# Shaping a minibinder against McrC

The target was McrC from *Streptosporangium amethystogenes*, the specificity protein of a 5-methylcytosine restriction system, or possibly one domain of it.

Target sequence: MDDGTAVRVNGLLVEMWRVFEDFVTSALAEAFRPHGGRSELQDRRHHLDHGRRVLLKPDLVRYVLDSGGKEVPAAVVDSKYKISANSADLYQMLAYCTALGLDRGHLVYAEGSAEPYRHLVHGAAIGITQHAIDLTLPPARLPSTVERVAGSILRNDEGR

The site ran from an exposed strand near the N-terminus, through a loop, to a largely hydrophobic helix face and its neighboring loops. The starting binder, 64 residues long, paired its first strand with the target's and laid its first helix against that face.

Starting binder: QRGRLVVPDVRKGDKFTREEAARLLLAFLSFKFRGAEVTVEPKDDHVEIESEPPDEFVRFFRRN

Co-folded model of the target and the binder:
């Protein structure tokens, strides 16, 4: 007997890179919330150039208030559903940091338990840190892994 | 009441196993839809998702 609870949805497509991006950025935003500030996901308000012709699309920008009460960028994060960084990822993050006036940026990959790795950019006082989310862990542990990354981001940014 | 969703098109990426994709999907759904009971079971040519309440996440996976 058909139990009537099974549903087949035609045209349903699941792209795991979108799932990864949404999971990481949503979990980071929740992890940042107790520490103040505001996370803007899929931030489309910034351009690379003064002429506003080259739109930037960082996955998450965290904003905090400066001494005058103005909201300013404090962290920029991009997630990549792959196991290793390539130079294009670093070039993109460098552009984000430069346009946002940040000396630190963060990339989050779907890789094993590798320790975070930091790139110090030649000729610019910008550090780019690679973080990893170990997808071999039980699903119940993945949110806490993202919380650990958020803690690392907050500590790194405080070092200014 | 529980529901079962059959997802015939899951694009896991070349470097990841079907099991890794299923684990990530379960983590995401459990995180995004708190209060729902969710399981994810990979099959040969589709993924089965069970949830209570049913259909909690269908809108997220529909193409726009």
């Amino acid at each position: 007997m058909d139990d009537g609870t099974a549903v087949r949805v035609n045209g349903l497509l699941v792209e795991m890179w979108r799932v990864f991006e949404d999971f990481v950025t949503s979990a980071l935003a929740e992890a940042f919330r107790p520490h103040g500030g505001r996370s803007e996901l899929q931030d489309r308000r910034h351009h690379l150039d003064h002429g506003r012709r080259v739109l930037l699309k960082p996955d998450l920008v965290r904003y905090v208030l400066d001494s005058g009460g103005k909201e300013v960028p404090a962290a920029v994060v991009d997630s990549k559903y792959k196991i290793s960084a390539n130079s294009a990822d670093l070039y993109q993050m460098l552009a984000y940091c430069t346009a946002l006036g940040l000396d630190r940026g963060h990339l989050v990959y779907a890789e094993g338990s590798a320790e975070p790795y930091r790139h110090l950019v030649h000729g610019a006082a910008i550090g780019i840190t690679q973080h990893a989310i170990d997808l071999t862990l039980p699903p119940a542990r993945l949110p806490s892994t993202v919380e650990r990354v958020a803690g690392s981001i907050l500590r790194n940014d405080e070092g200014r | 009441q529980r529901g079962r969703l059959v997802v015939p098109d899951v694009r896991k990426g070349d470097k990841f196993t079907r099991e890794e994709a299923a684990r990530l999907l379960l983590a995401f759904l459990s995180f995004k839809f708190r209060g729902a009971e969710v399981t994810v079971e990979p099959k040969d040519d589709h993924v089965e998702i069970e949830s209570e309440p049913p259909d909690e996440f269908v809108r997220f996976f529909r193409r726009n």

All structures and outcomes here were predicted by a model, not measured, and real binding may differ. Each round applied its edits to the working design, the best binder up to that point.

## The central loop, first helix and paired strand

Round 1 made Val10→Ile/Lys15→Glu/Glu20→Thr/Phe28→Ala. Val10 had rested on target Val14 and Met16, Lys15 had no lasting partner, Glu20 grazed target Leu135 and Thr136, and Phe28 covered target Val19, Asp22 and Phe23. The variant scored above the start and became the working design. Ile10 kept the same partners, Glu15 met target Lys82 and Ile83 and hydrogen-bonded to the latter's backbone, Thr20 settled on target Leu135, and Ala28 retained only target Phe23. An acid beside a lysine plausibly helped, though no single edit could be credited.

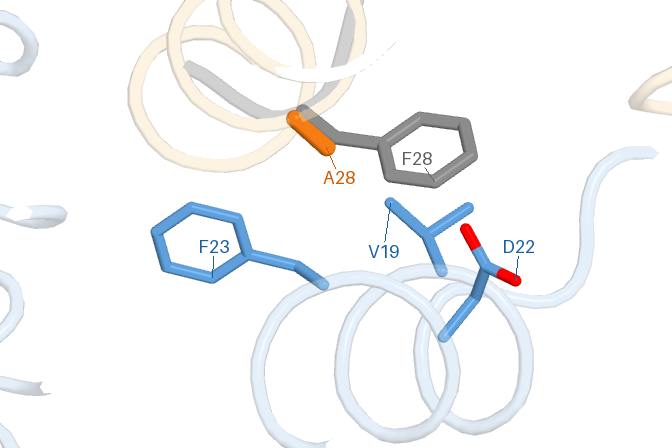
Phe28→Ala, with the old side chain in gray, the new one in orange and target Val19, Asp22 and Phe23 in blue. Dashes in these pictures mark polar contacts in a single prediction; the text counts only contacts that most of the models share.

Round 2 tried Arg4→Asn/Val6→Lys/Leu25→His. Arg4 had lain against target Ala6, both Arg4 and Val6 sat by target Val7 in the paired strand, and Leu25 touched target Val19. This scored far below the working design. The model could no longer place the binder reliably, leaving no contacts to interpret. Asparagine is a poor strand former and histidine is more polar than leucine, so both strand and helix may have suffered.

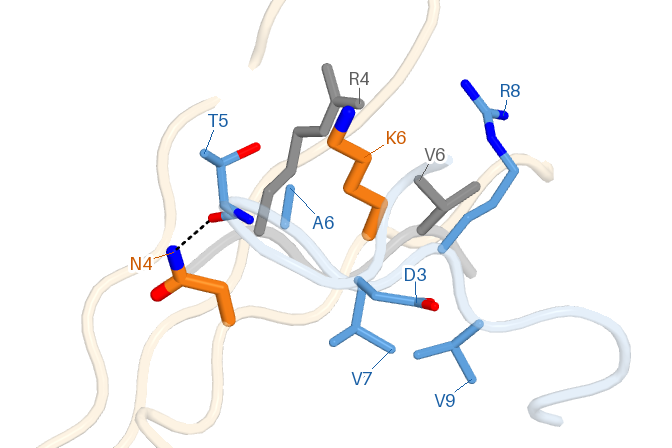
Arg4→Asn/Val6→Lys beside the target stretch from Asp3 to Val9.

## The chain ends and outer rim

In round 3, Asn64→Leu replaced a C-terminal residue that only brushed target Arg18. It scored above the working design and was kept. Leu64 lay across target Arg18, Val19 and Asp22, and binder Val6 gained backbone pairing with target Val9. The leucine probably anchored the tail by covering the valine and the nonpolar stems of its charged neighbors.

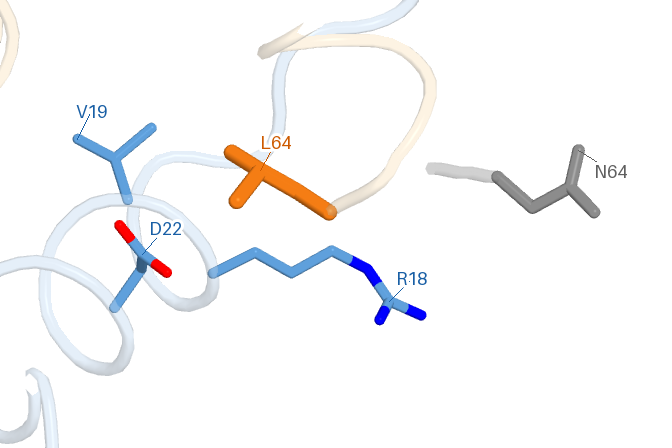
Asn64→Leu near target Arg18, Val19 and Asp22, with the old binder laid onto the new pose.

Round 4 went to the other terminus with Gln1→Met, where the glutamine had no regular partner. The result was about level, and the working design stayed. Met1 just reached target Asp2, while binder Val6 lost its pairing with target Val9. This end seemed to offer a hydrophobic side chain little to cover.

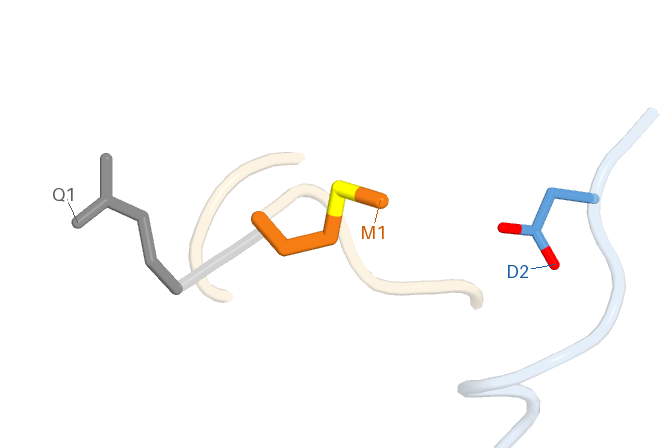
Gln1→Met near target Asp2, with the old binder laid onto the new pose.

Round 5 combined Gly3→Arg/Lys12→Leu/Leu26→Met. Gly3 had made no persistent contact, Lys12 hydrogen-bonded through its backbone to target Tyr81, and Leu26 leaned on target Pro139. Scoring above the working design, the trio was carried forward. Arg3 skimmed target Thr5, Leu12 lightly touched target Met16 and Tyr81, and Met26 stayed on the proline. Nearby, binder Arg23 bonded to the backbone of target Leu135, and binder Leu24 reached target Val19. The edited residues' own contacts hardly explained the gain; the helix may have seated better.

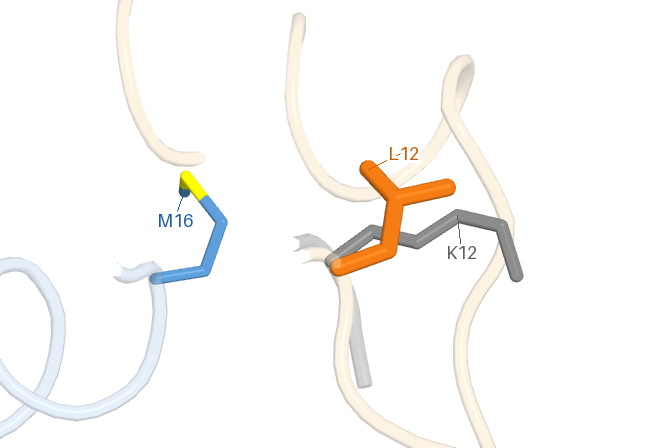
Lys12→Leu beside target Met16.

Round 6 tested Phe61→Leu in the second helix, where the ring met target Leu12 and Val14. It scored much the same and was not adopted. Leu61 held both partners, suggesting that this patch needed nonpolar bulk more than aromaticity. Binder Arg62 gained hydrogen bonds to the backbone of target Asn10 and Gly11, while salt bridges to target Glu15 and Asp22 disappeared.

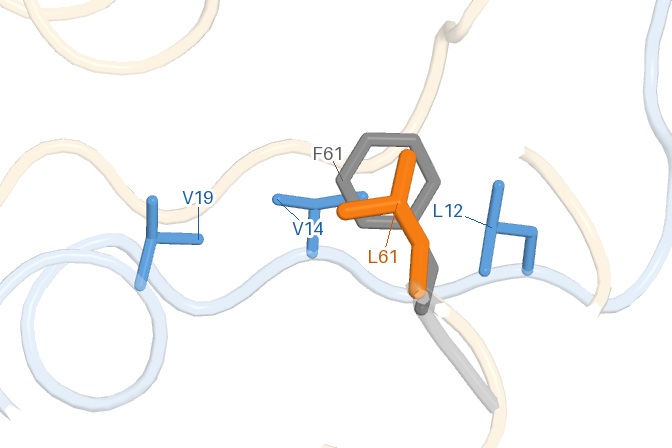
Phe61→Leu with target Leu12, Val14 and Val19.

## Around the target's Met16 and Tyr81

Round 7 introduced Arg11→Ile/Leu24→Gln/Leu25→Ile. Arg11 had paired its backbone with target Val14 and Met16 and formed a salt bridge with target Glu15. Leu24 nestled among target Met16, Val19, Phe20, Tyr81 and Leu135, and Leu25 covered target Met16 and Val19. The set scored below the working design. Ile11 preserved the pairing without the salt bridge, and Ile25 lost target Val19. Gln24 hydrogen-bonded to target Tyr81 but left target Met16, Val19 and Phe20, probably a poor trade in so greasy a pocket.

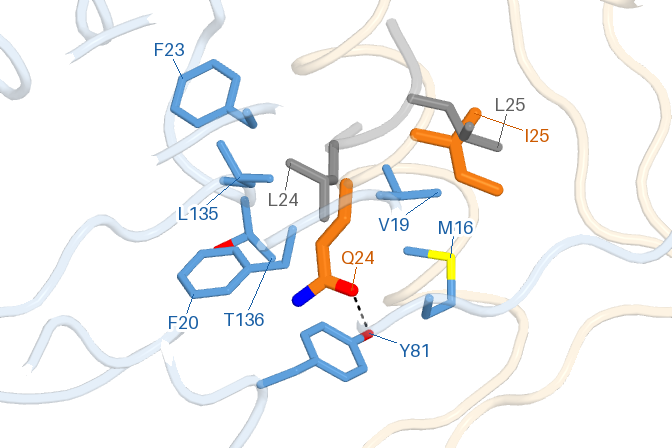
Leu24→Gln/Leu25→Ile among target Met16, Val19, Phe20, Phe23, Tyr81 and Leu135.

Round 8 made the lone edit Ala21→Leu, at a helix position resting on target Met16. The score fell far below that of the working design. Leu21 found no additional partner, and binder Leu24 lost target Val19, although binder Leu12 gained a backbone hydrogen bond to target Tyr81. These small shifts did not account for so large a drop, but crowding was a likely cause where only a methyl group had sat.

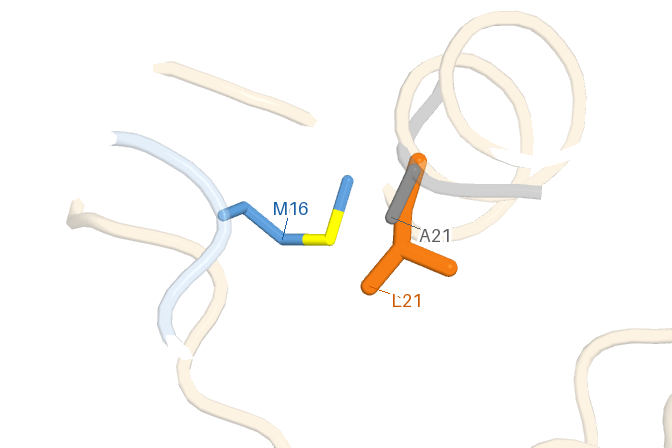
Ala21→Leu against target Met16.

In round 9, Phe16→Met replaced a loop ring that touched target Tyr81, Lys82, Ile83 and Ala110. The two designs scored about even, so phenylalanine remained. The methionine kept all but Ala110, while binder Glu15 and Arg23 lost their hydrogen bonds to the target backbone. A flexible nonpolar chain apparently covered enough of this patch.

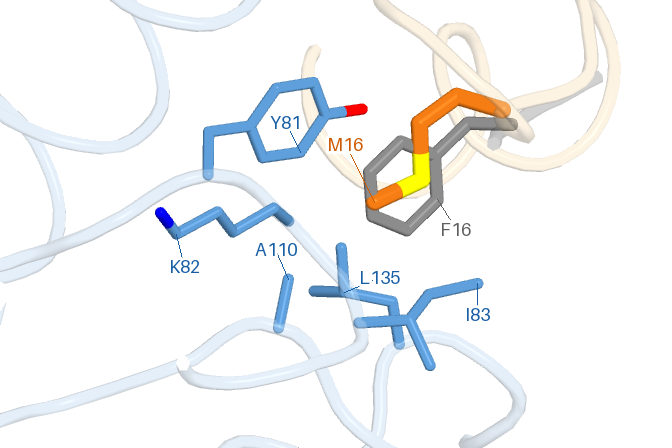
Phe16→Met with target Tyr81, Lys82, Ile83, Ala110 and Leu135.

Round 10 brought Ile10→Met/Arg11→Asp/Glu15→Val/Leu24→Tyr. Ile10 had contacted target Val14 and Met16, Arg11 bridged to target Glu15, binder Glu15 engaged target Lys82 and Ile83, and Leu24 occupied its pocket. Together they scored below the working design. Met10 lost target Val14, Val15 lost target Ile83, and Asp11 put a negative charge beside the target's glutamate. Tyr24 reached target Phe23, Ile133 and Leu142 and bonded to the backbone of target Ala110, but gave up target Met16, Val19 and Tyr81. Charge repulsion and altered packing could each have contributed.

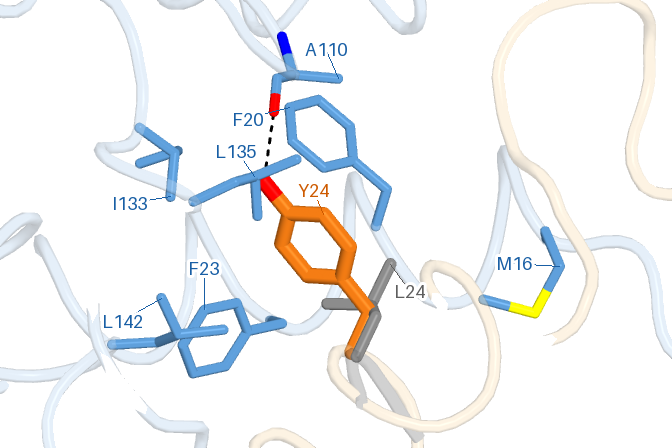
Leu24→Tyr among target Met16, Phe20, Phe23, Ala110, Ile133, Leu135 and Leu142.

## The tail and the flanking loops

Round 11 tried Leu64→Glu, changing the residue spanning target Arg18, Val19 and Asp22. This too scored below the working design. Glu64 left that patch and merely grazed target Gly11, and the salt bridge from binder Arg11 vanished. Despite the nearby arginine, a carboxylate presumably suited neither the valine nor the aspartate.

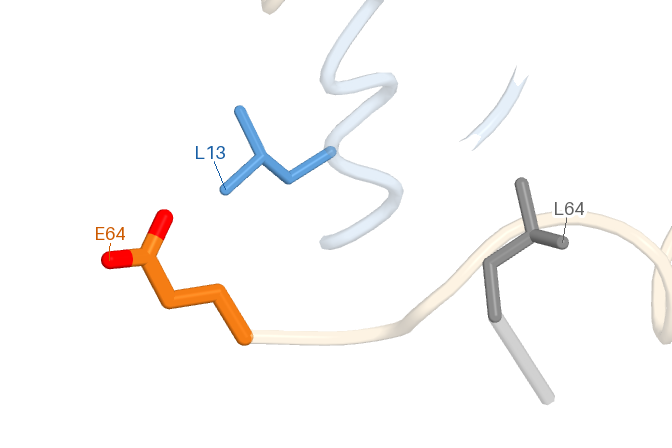
Leu64→Glu with target Leu13, the old binder laid onto the new pose.

Round 12 joined Ile10→Met/Phe16→Met/Leu24→Asn/Leu64→Ala. The old residues had covered, respectively, the target's Val14 and Met16, its Tyr81 loop, its hydrophobic pocket and its Arg18 patch. The combination landed far below the working design. Met10 kept its partners, but binder Met16 lost target Ile83 and Ala110, and Ala64 had no stable contact. Asn24 bonded to target Tyr81 and touched target Leu135, abandoning the rest of the pocket. Since methionine alone had been tolerated at binder position 16, suspicion fell mainly on the packing lost at 24 and 64.

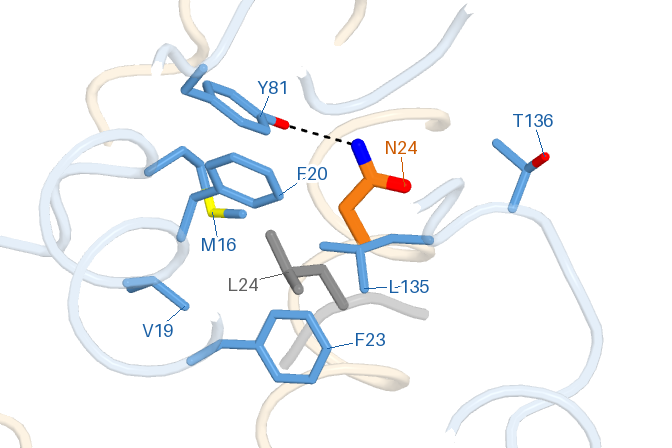
Leu24→Asn among target Met16, Val19, Phe20, Phe23, Tyr81 and Leu135.

The edits in round 13 were Leu12→Trp/Glu48→Ala/Leu64→Val. Leu12 had brushed target Met16 and Tyr81, Glu48 had no consistent target contact, and Leu64 lay on the Arg18 patch. The score came in below the working design's. Trp12 and Ala48 added no contacts, and Val64 moved to target Leu13. Valine may have been too short to hold the tail in place, though effects from the other edits could not be excluded.

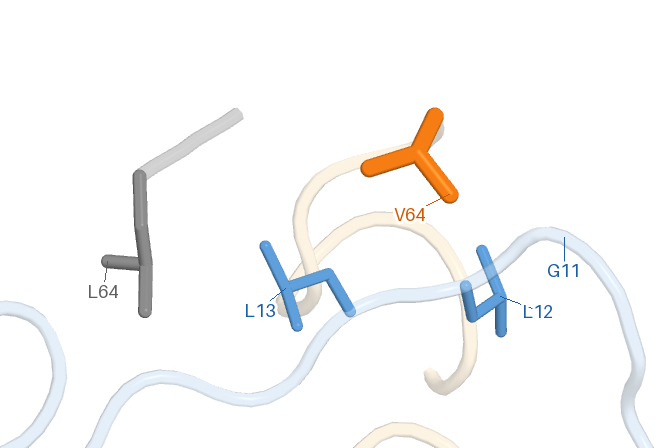
Leu64→Val near target Gly11, Leu12 and Leu13, with the old binder laid onto the new pose.

Round 14 applied Phe16→Trp/Phe60→Arg/Leu64→Met. Phe16 had sat against the target's Tyr81 loop and Ala110, Phe60 against target Asp22, and Leu64 on the adjoining patch. These scored far below the working design. Trp16 kept the ring's partners and added target Leu135, but Arg60 found no dependable contact, even with an aspartate available, and Met64 held only target Val19. A loosened C-terminal end was a reasonable explanation, although the bulkier tryptophan might also have cost something.

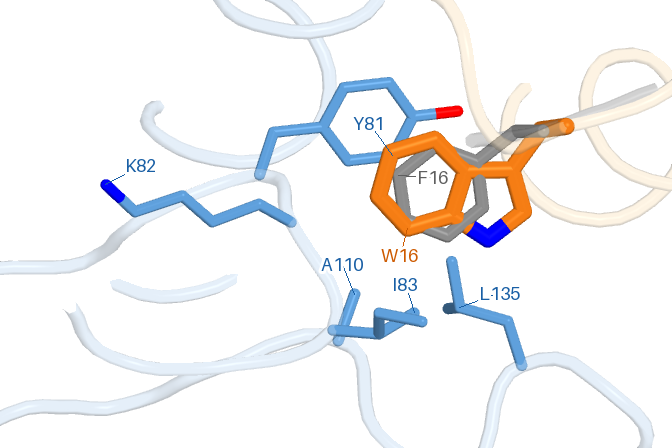
Phe16→Trp with target Tyr81, Lys82, Ile83, Ala110 and Leu135.

Round 15 made Arg62→Val, at a second-helix residue lying on target Leu12. On its own it scored below the working design. Val62 scarcely reached that leucine, and binder Val58 lost target Val9. Arginine's long stem probably supplied reach, and branched valine is also less comfortable in a helix.

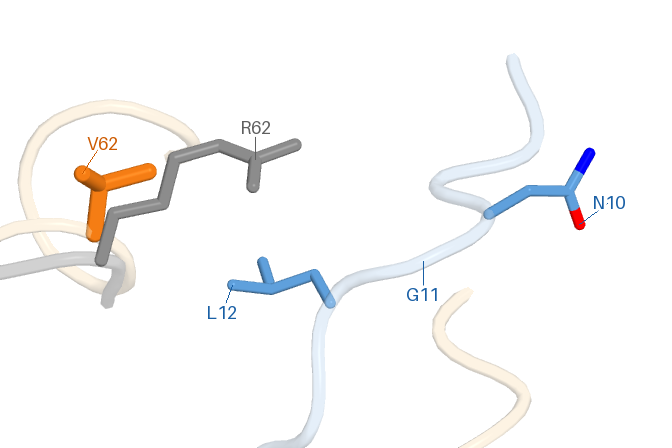
Arg62→Val near target Asn10, Gly11 and Leu12.

Round 16 tested Phe16→Leu, again replacing the ring on target Tyr81, Lys82, Ile83 and Ala110. It scored neither clearly above nor below, and the working design stood. Leu16 kept target Tyr81 and Ile83, while binder Glu15 lost its hold on that loop. As with methionine, partial nonpolar coverage appeared sufficient.

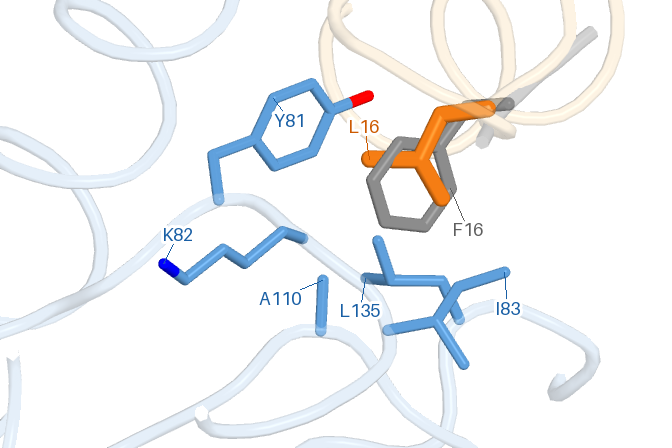
Phe16→Leu with target Tyr81, Lys82, Ile83, Ala110 and Leu135.

## The whole interface

The best design came from round 5 and carried the edits of rounds 1, 3 and 5. It scored far above the start, with a confidently predicted interface.

Final binder: QRRRLVVPDIRLGDEFTRETAARLLMAALSFKFRGAEVTVEPKDDHVEIESEPPDEFVRFFRRL

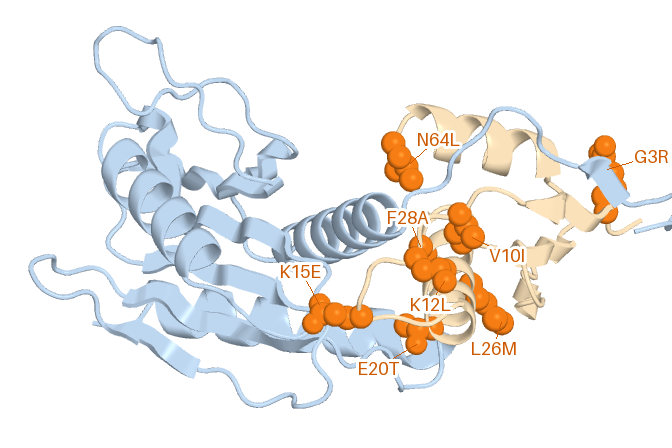
The final complex, with the target pale blue, the binder pale orange and side chains that differ from the start as orange spheres.

The predictions favored a binder that paired its backbone, through positions 4, 6, 9 and 11, with the target stretch from Thr5 to Met16, and set nonpolar side chains on the neighboring helix. Binder Leu24 occupied the central pocket, flanked by Leu25 and a small Ala21 against target Met16. Binder Phe31 covered target Phe23 and Pro143 throughout, though it was never edited.

At the edges, the model preferred leucine at binder position 64 and arginine over valine at 62. It accepted phenylalanine, methionine or leucine at 16, and phenylalanine or leucine at 61. Binder Arg11 complemented target Glu15, although its salt bridge could be lost without a clear penalty.

The clearest things to avoid were leucine's bulk at binder position 21, an acid or amide at 64, and valine at 62. Polar or aromatic replacements at 24, an acid at 11 and the edits at 4 and 6 also looked unfavorable, but were only tried alongside other changes.